# Fitting a nanobody to an NtrC family response regulator

The target is a DNA-binding NtrC family response regulator from Edaphobacter lichenicola.

Target sequence: MENPFETQPSIFVVDDEEEIAKMFAVVLQMNLFNAVPYFDPLAALEAAKISPPDYLLTDVMMPGLNGVELAMAVRAIAPECKMLIFSGQDSSGTMTKIANEQGYDFTLVLKPIHPTKMVELIRGL

Starting nanobody, numbered sequentially along the chain: QVQLQESGGGLVQTGGSLRLSCKASGRTSSIDIMAWSRQAPGKQREFVASIRIGTGTTYYSGSVKGRFTVSRDNAKETVYLQMNDLKPEDSAVYYCAAFEFRGRRGGADVIYYWGRGTQVTVSS

Structure prediction before any mutation:
Amino acid sequence: MENPFETQPSIFVVDDEEEIAKMFAVVLQMNLFNAVPYFDPLAALEAAKISPPDYLLTDVMMPGLNGVELAMAVRAIAPECKMLIFSGQDSSGTMTKIANEQGYDFTLVLKPIHPTKMVELIRGL
Amino acid sequence: QVQLQESGGGLVQTGGSLRLSCKASGRTSSIDIMAWSRQAPGKQREFVASIRIGTGTTYYSGSVKGRFTVSRDNAKETVYLQMNDLKPEDSAVYYCAAFEFRGRRGGADVIYYWGRGTQVTVSS
């Protein structure tokens, strides 16, 4: 039996495709994470400054601020935050790998992503 | 405020079927998604299935796809989980949830409501 007084881990799910962000948030909530969907990476960054999450799950290719840039900015203000980057086998995966070669520890999650696998990866961190 | 009332749990033999129901009452017009999760003793809670109320679009975990079907009856404000070809590993407490999203500043606040759970036991 889980302790009902423990705080659920906080997760930001960032994807400019609103239906995707909402669906991932539902799956995470059903797995006892406090997941909040963001559709604008700049809004996610501002929210992280106020109340940093325990996990950041972000797509890479988004207008304005891409997911790797977002992860770098959040790491600067929330050093304990774990980063999962939804990358393809295209430039989005390359951007994530380059960041990690520079000392970031972002977890690369290859698309297509099945929600059950996403939860397993989070629980393994 | 939304309240969820689950029913249909019970004991069934391997290979059998059960149909779970979750009736929503109260201020239900804002509900965006209804979903089922389950938790077996000593296991982490896991997502089972969901349905988007406005479109009827469904989504399933890999472990139940092809065997379970989520559906809705909007007139009765009820969501169902039809569980076929049940296996002992499907034994769990099944929870219904309802989700409302309130838009704000490039995202949404998540408001959710939980059912009390209903036990499904699949015997060998």

None of these binders has been made or assayed; all structures and binding effects are computed predictions.

## The CDR3 and CDR2 loops

Q: What is the net effect on binding when the starting binder, our first reference, takes glutamate in place of Gly106 and histidine in place of Tyr112?

A: A large net loss is predicted, and the reference stays. Binder Gly106 makes backbone hydrogen bonds with target Phe39 and Asp40, while binder Tyr112 only grazes target Gln29. The variant cannot be placed reliably on the target. Repulsion between the new glutamate and the target's Asp40 is plausible, but the two substitutions cannot be judged separately.

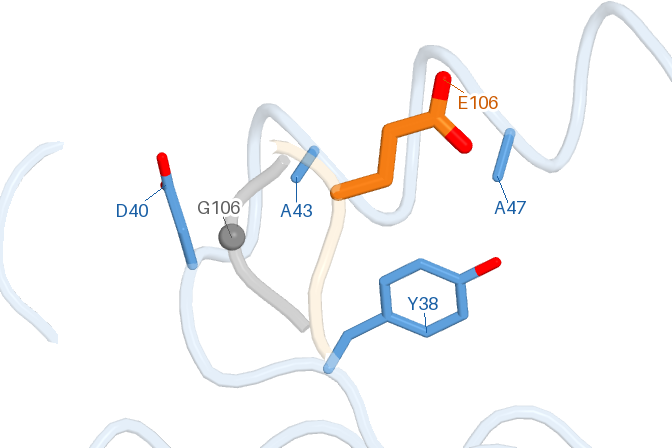
Glutamate in place of binder Gly106, with the old residue gray, the new one orange, and target Tyr38, Asp40, Ala43 and Ala47 blue. Here and below, any dashes link polar atoms that lie close in one sampled model; the text counts only contacts that most of the models share.

Q: If we introduce tryptophan in place of both Tyr59 and Gly106, should we expect the binder to improve?

A: No, expect a decline, so neither substitution is kept. Binder Tyr59 rests against target Met23 and Pro115, and tryptophan retains only the proline contact. Binder Trp106 preserves the backbone hydrogen bonds and adds packing against target Asp40 and Ala43. Losing the nonpolar methionine contact may cost more than the added packing returns, though either substitution could be responsible.

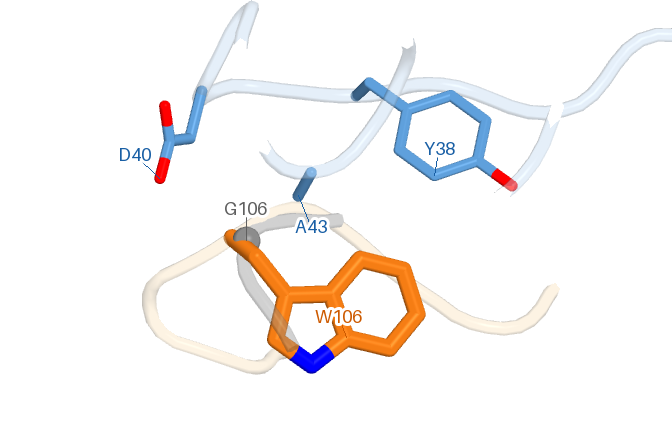
Tryptophan in place of binder Gly106, with target Tyr38, Asp40 and Ala43.

Q: Does giving the binder leucine in place of Tyr59 and methionine in place of Ala108 weaken its interaction with the target?

A: No, the predicted interaction is essentially unaffected, and the reference stands. Binder Leu59 holds on to target Met23 but loses Pro115. Binder Met108, like the alanine, bonds to the backbone of target Pro37 and lies against Phe39, and its longer side chain also reaches target Lys22. A loss and a gain may cancel, or both may matter little.

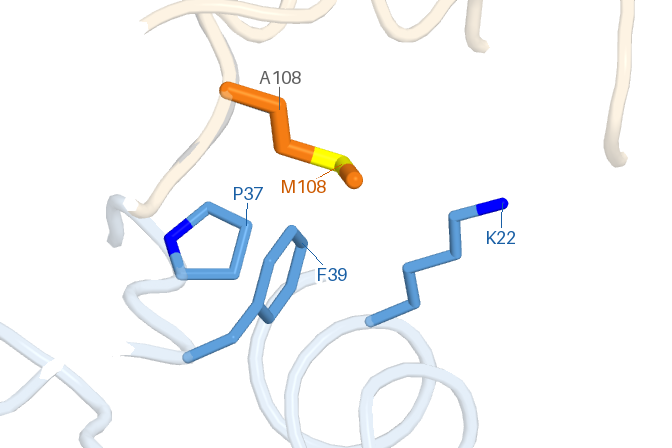
Methionine in place of binder Ala108, with target Lys22, Pro37 and Phe39.

Q: Is binding enhanced by the variant with tryptophan in place of Phe101 and leucine in place of Gly107?

A: No, predicted binding is greatly diminished, and the variant is dropped. Binder Phe101 nestles among target Lys22, Val26 and Pro37, while binder Gly107 skims target Pro37, Tyr38 and Phe39. No dependable complex emerges for the variant. Both substitutions add bulk where the loop runs close to the target, so crowding is a reasonable guess.

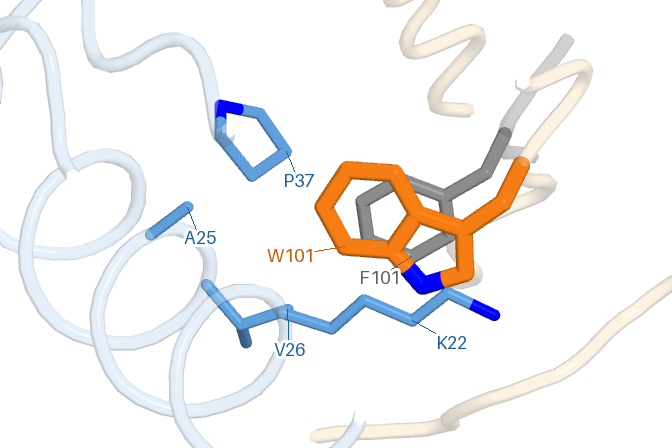
Tryptophan in place of binder Phe101, with target Lys22, Ala25, Val26 and Pro37.

## Around target Met30

Q: What is the net effect on binding when the reference takes glutamate in place of Ala97 and tryptophan in place of Phe101?

A: The computed effect is a large net loss, leaving the reference unchanged. Binder Ala97 is one of several residues enclosing target Met30, and a carboxylate would probably be costly to bury against that nonpolar side chain. However, the variant's position on the target is uncertain, and the larger ring at binder position 101 could also account for the loss.

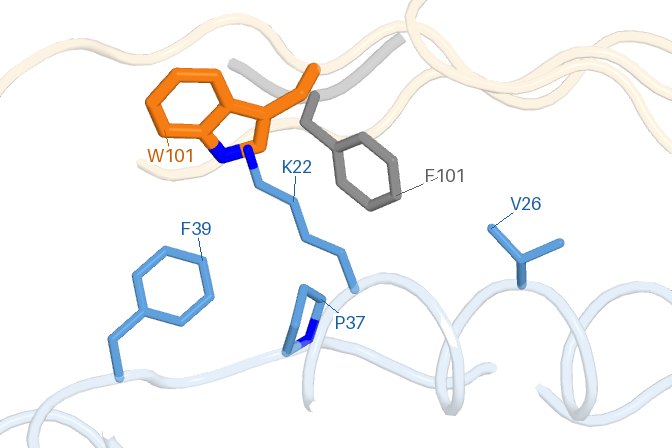
Tryptophan in place of binder Phe101, laid onto the reference's pose, with target Lys22, Val26, Pro37 and Phe39.

Q: If we introduce threonine in place of Ala35, should we expect the binder to improve?

A: No, expect a steep decline, so alanine stays. Binder Ala35 also touches target Met30, and with threonine there is no trustworthy binding arrangement. Here a single substitution is responsible. Threonine adds just a methyl and a hydroxyl group, which suggests that this spot has little tolerance for extra volume or polarity.

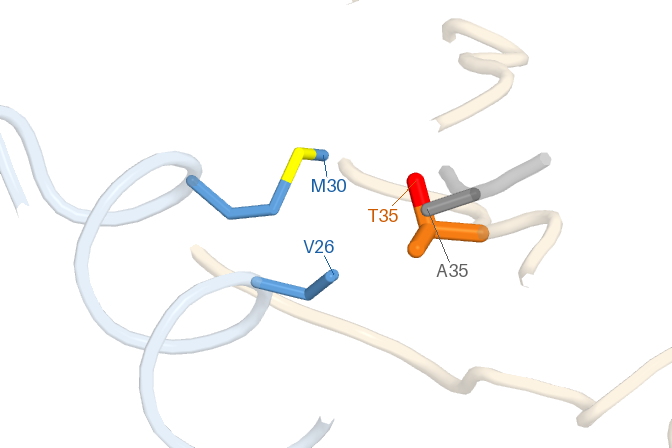
Threonine in place of binder Ala35, with target Val26 and Met30.

## CDR3 beside target Pro37

Q: Does giving the binder tyrosine in place of Phe101 and phenylalanine in place of Gly107 weaken the interaction?

A: Yes, the modelled interaction weakens sharply, and the reference remains. The variant yields no reliable contacts to compare. Tyrosine would bring a hydroxyl toward the largely nonpolar patch made by target Val26, Pro37 and the stem of Lys22. A ring at binder position 107 would need room that glycine does not. Either could unsettle the loop.

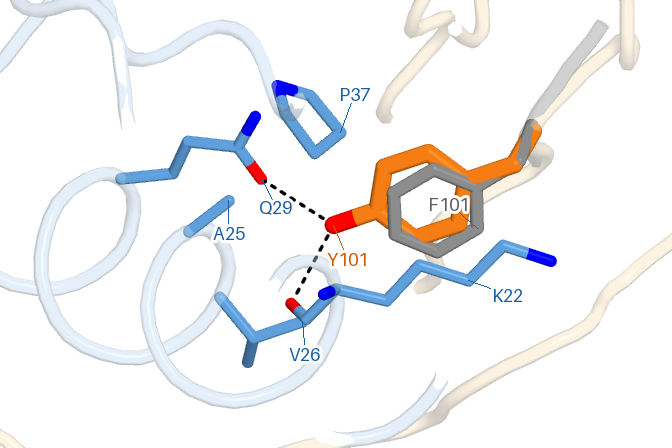
Tyrosine in place of binder Phe101, with target Lys22, Ala25, Val26, Gln29 and Pro37.

Q: Is binding enhanced by the variant with tyrosine in place of both Phe101 and Ala108?

A: No, it is predicted to be much diminished, and both substitutions are discarded. Binder Ala108 ties the loop to target Pro37 and Phe39 in the reference, but the variant has no well-defined complex. Methionine is accommodated at binder position 108, and both variants containing Tyr101 fare badly. Suspicion therefore falls on Tyr101, although a rigid ring at 108 may fit less easily than a flexible methionine.

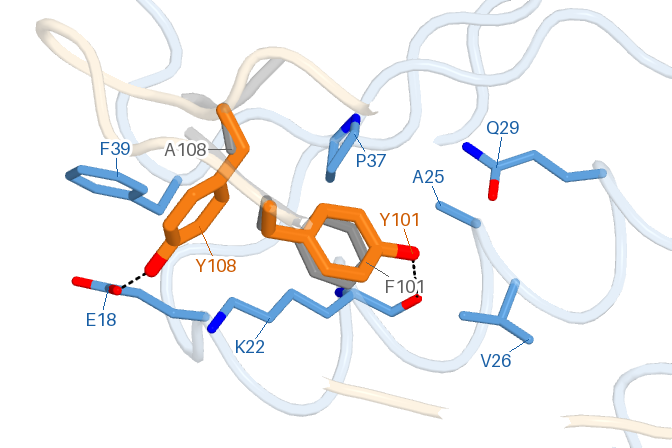
Tyrosine in place of binder Ala108 and Phe101, with target residues including Lys22, Val26, Pro37 and Phe39.

Q: What is the net effect on binding when the reference takes proline in place of Gly107 and aspartate in place of Tyr112?

A: A large net loss is expected, so the reference holds. Both original residues touch the target only lightly, and the variant cannot be positioned with confidence, so contacts do not explain the result. Proline restricts the backbone and might disturb the hydrogen bonds of neighboring binder Gly106 and Ala108. The aspartate's charge could also contribute.

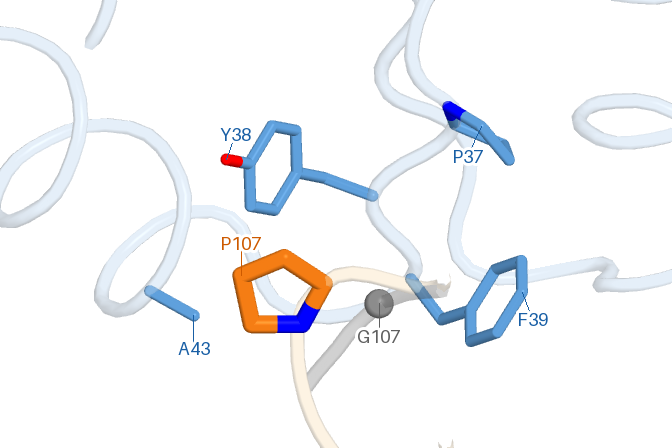
Proline in place of binder Gly107, laid onto the reference's pose, with target Pro37, Tyr38, Phe39 and Ala43.

## Facing target Gln29

Q: If we introduce leucine in place of Tyr112, should we expect the binder to improve?

A: Yes, improvement is expected, and this variant becomes the reference. Where tyrosine merely brushes target Gln29, leucine settles against it. Elsewhere, binder Tyr59 gains a contact with target Val27. The gain belongs to this lone substitution, perhaps because a compact aliphatic side chain fits along the glutamine better than a long aromatic one.

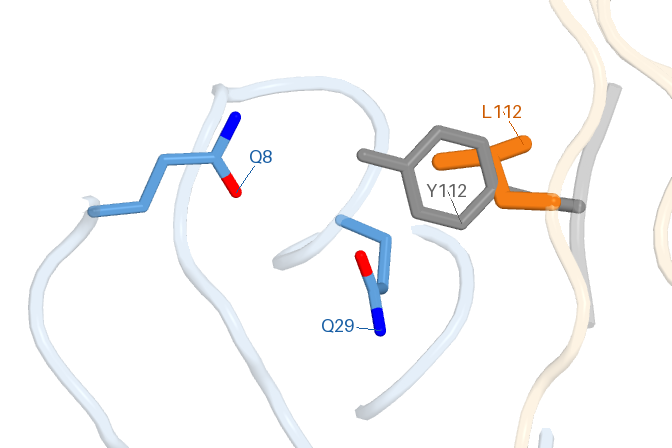
Leucine in place of binder Tyr112, with target Gln8 and Gln29.

Q: Does giving the binder serine in place of Thr55 and isoleucine in place of Leu112 weaken the interaction?

A: No, the interaction is predicted to tighten, and both substitutions enter the reference. Binder position 55 makes no lasting target contact with either residue, and isoleucine meets target Gln29 as leucine does. The salt bridge between binder Asp32 and target Lys22, seen in the starting design, reappears. The local contacts do not explain the gain or show which substitution supplies it.

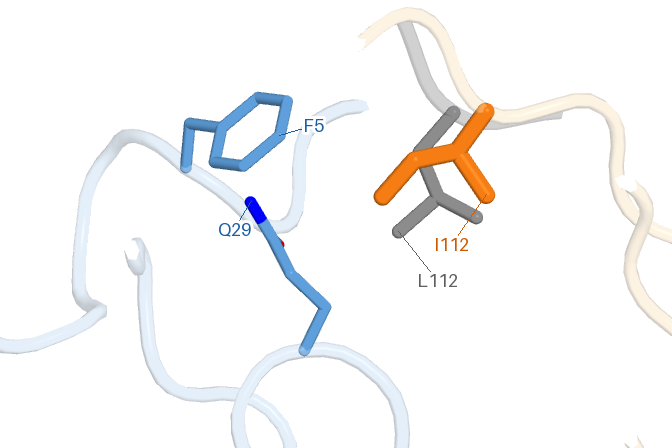
Isoleucine in place of binder Leu112, with target Phe5 and Gln29.

## Along the target helix from Lys22 to Met30

Q: Is binding enhanced by the variant with tryptophan in place of Phe101 and histidine in place of Val110?

A: No, computed binding is severely diminished, and the reference is retained. Binder Phe101 and Val110 both lean on target Pro37, and the variant has no reliable placement. Histidine is larger and more polar than valine and may suit the proline ring poorly. Still, every variant carrying Trp101 loses heavily, which implicates tryptophan without isolating it.

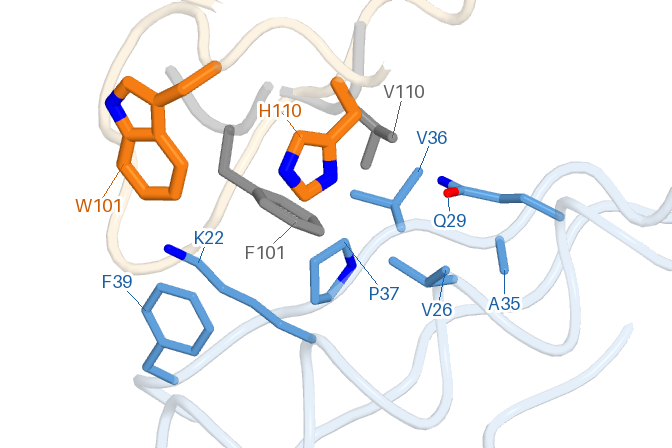
Tryptophan in place of binder Phe101 and histidine in place of Val110, with target residues including Lys22, Val26, Gln29 and Pro37.

Q: What is the net effect on binding when the reference takes leucine in place of Asp32 and tyrosine in place of Phe99?

A: The prediction is a large net loss, and neither substitution is carried forward. Leucine cannot form binder Asp32's salt bridge with target Lys22. Binder Phe99 lies across target Val26, Gln29 and Met30, where an added hydroxyl might lack space or a partner. With no credible structure for the variant, both explanations remain open.

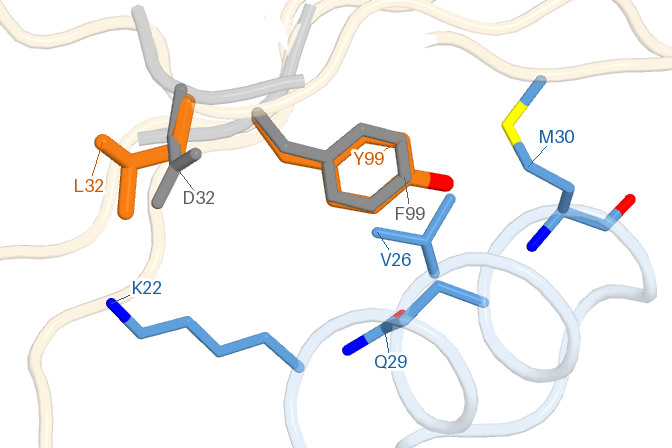
Tyrosine in place of binder Phe99 and leucine in place of Asp32, laid onto the reference's pose, with target Lys22, Val26, Gln29 and Met30.

Q: If we introduce aspartate in place of Phe101, should we expect the binder to improve?

A: No, expect a severe decline, so phenylalanine stays. Aspartate could in principle pair with target Lys22, but no convincing complex results. The phenyl ring covers target Val26 and Pro37 as well as the lysine, and a short, charged side chain probably cannot replace that nonpolar packing.

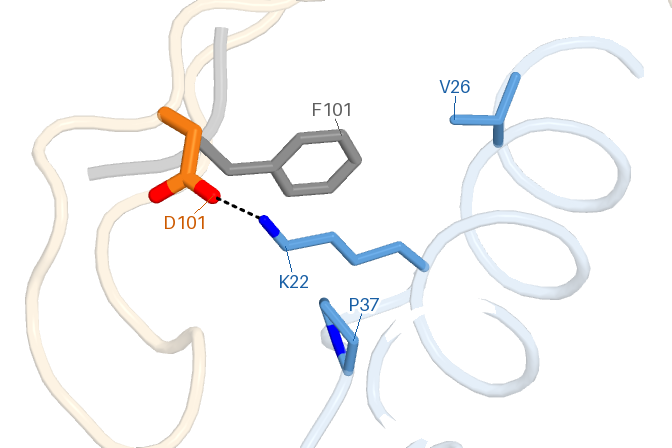
Aspartate in place of binder Phe101, with target Lys22, Val26 and Pro37.

Q: Does giving the binder leucine in place of Phe99 and valine in place of Ile112 weaken the interaction?

A: No, the modelled interaction tightens, and the variant becomes the reference. Binder Leu99 keeps target Val26 and Met30 but gives up Gln29, which binder Val112 still touches and Val110 now reaches. Binder Ser37 trades packing against target Met30 for a hydrogen bond to its backbone, and binder Phe47 shifts from target Pro115 to Thr116. Binder Asp32 loses its salt bridge. The smaller side chains may let the surfaces settle together differently, though neither earns the credit alone.

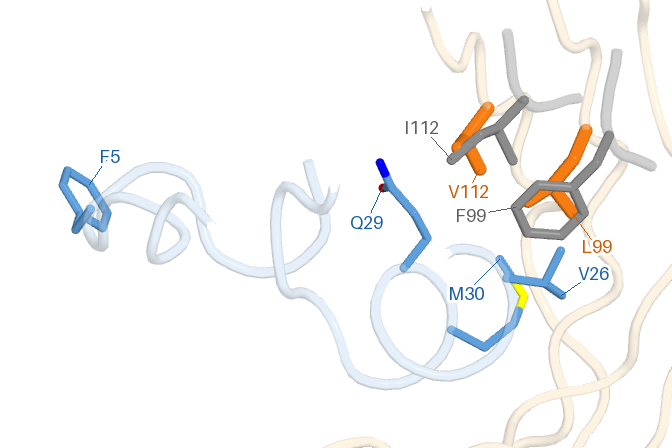
Leucine in place of binder Phe99 and valine in place of Ile112, with target Phe5, Val26, Gln29 and Met30.

## The interface as a whole

This last variant is the best design, predicted to bind far better than the start. It carries serine in place of Thr55, leucine in place of Phe99 and valine in place of Tyr112.

Final sequence: QVQLQESGGGLVQTGGSLRLSCKASGRTSSIDIMAWSRQAPGKQREFVASIRIGSGTTYYSGSVKGRFTVSRDNAKETVYLQMNDLKPEDSAVYYCAALEFRGRRGGADVIVYWGRGTQVTVSS

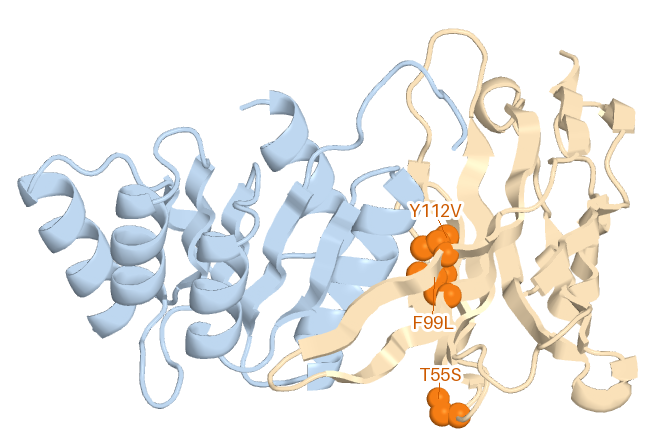
The final complex, with the target pale blue, the binder pale orange and the side chains that differ from the start as orange spheres.

The predictions favor a snug, mostly nonpolar enclosure for target Met30, built from binder Ala35, Phe47, Ala97, Leu99 and Trp114. They favor phenylalanine at binder position 101, against target Lys22, Val26 and Pro37, and a compact aliphatic residue at binder position 112, against target Gln29.

In the favored model, binder Gly106 and Ala108 bond to the target backbone on either side of a retained Gly107. Binder Tyr59 spans target Met23, Val27, His114 and Pro115, and binder Arg52 pairs with target Glu19, while the salt bridge to target Lys22 appears dispensable.

The clearest things to avoid are threonine at binder position 35 and aspartate at 101. With less certainty, because the evidence comes from paired substitutions, the predictions also disfavor larger rings at 101, acidic residues at 97 or 106, and bulk or rigidity at 107.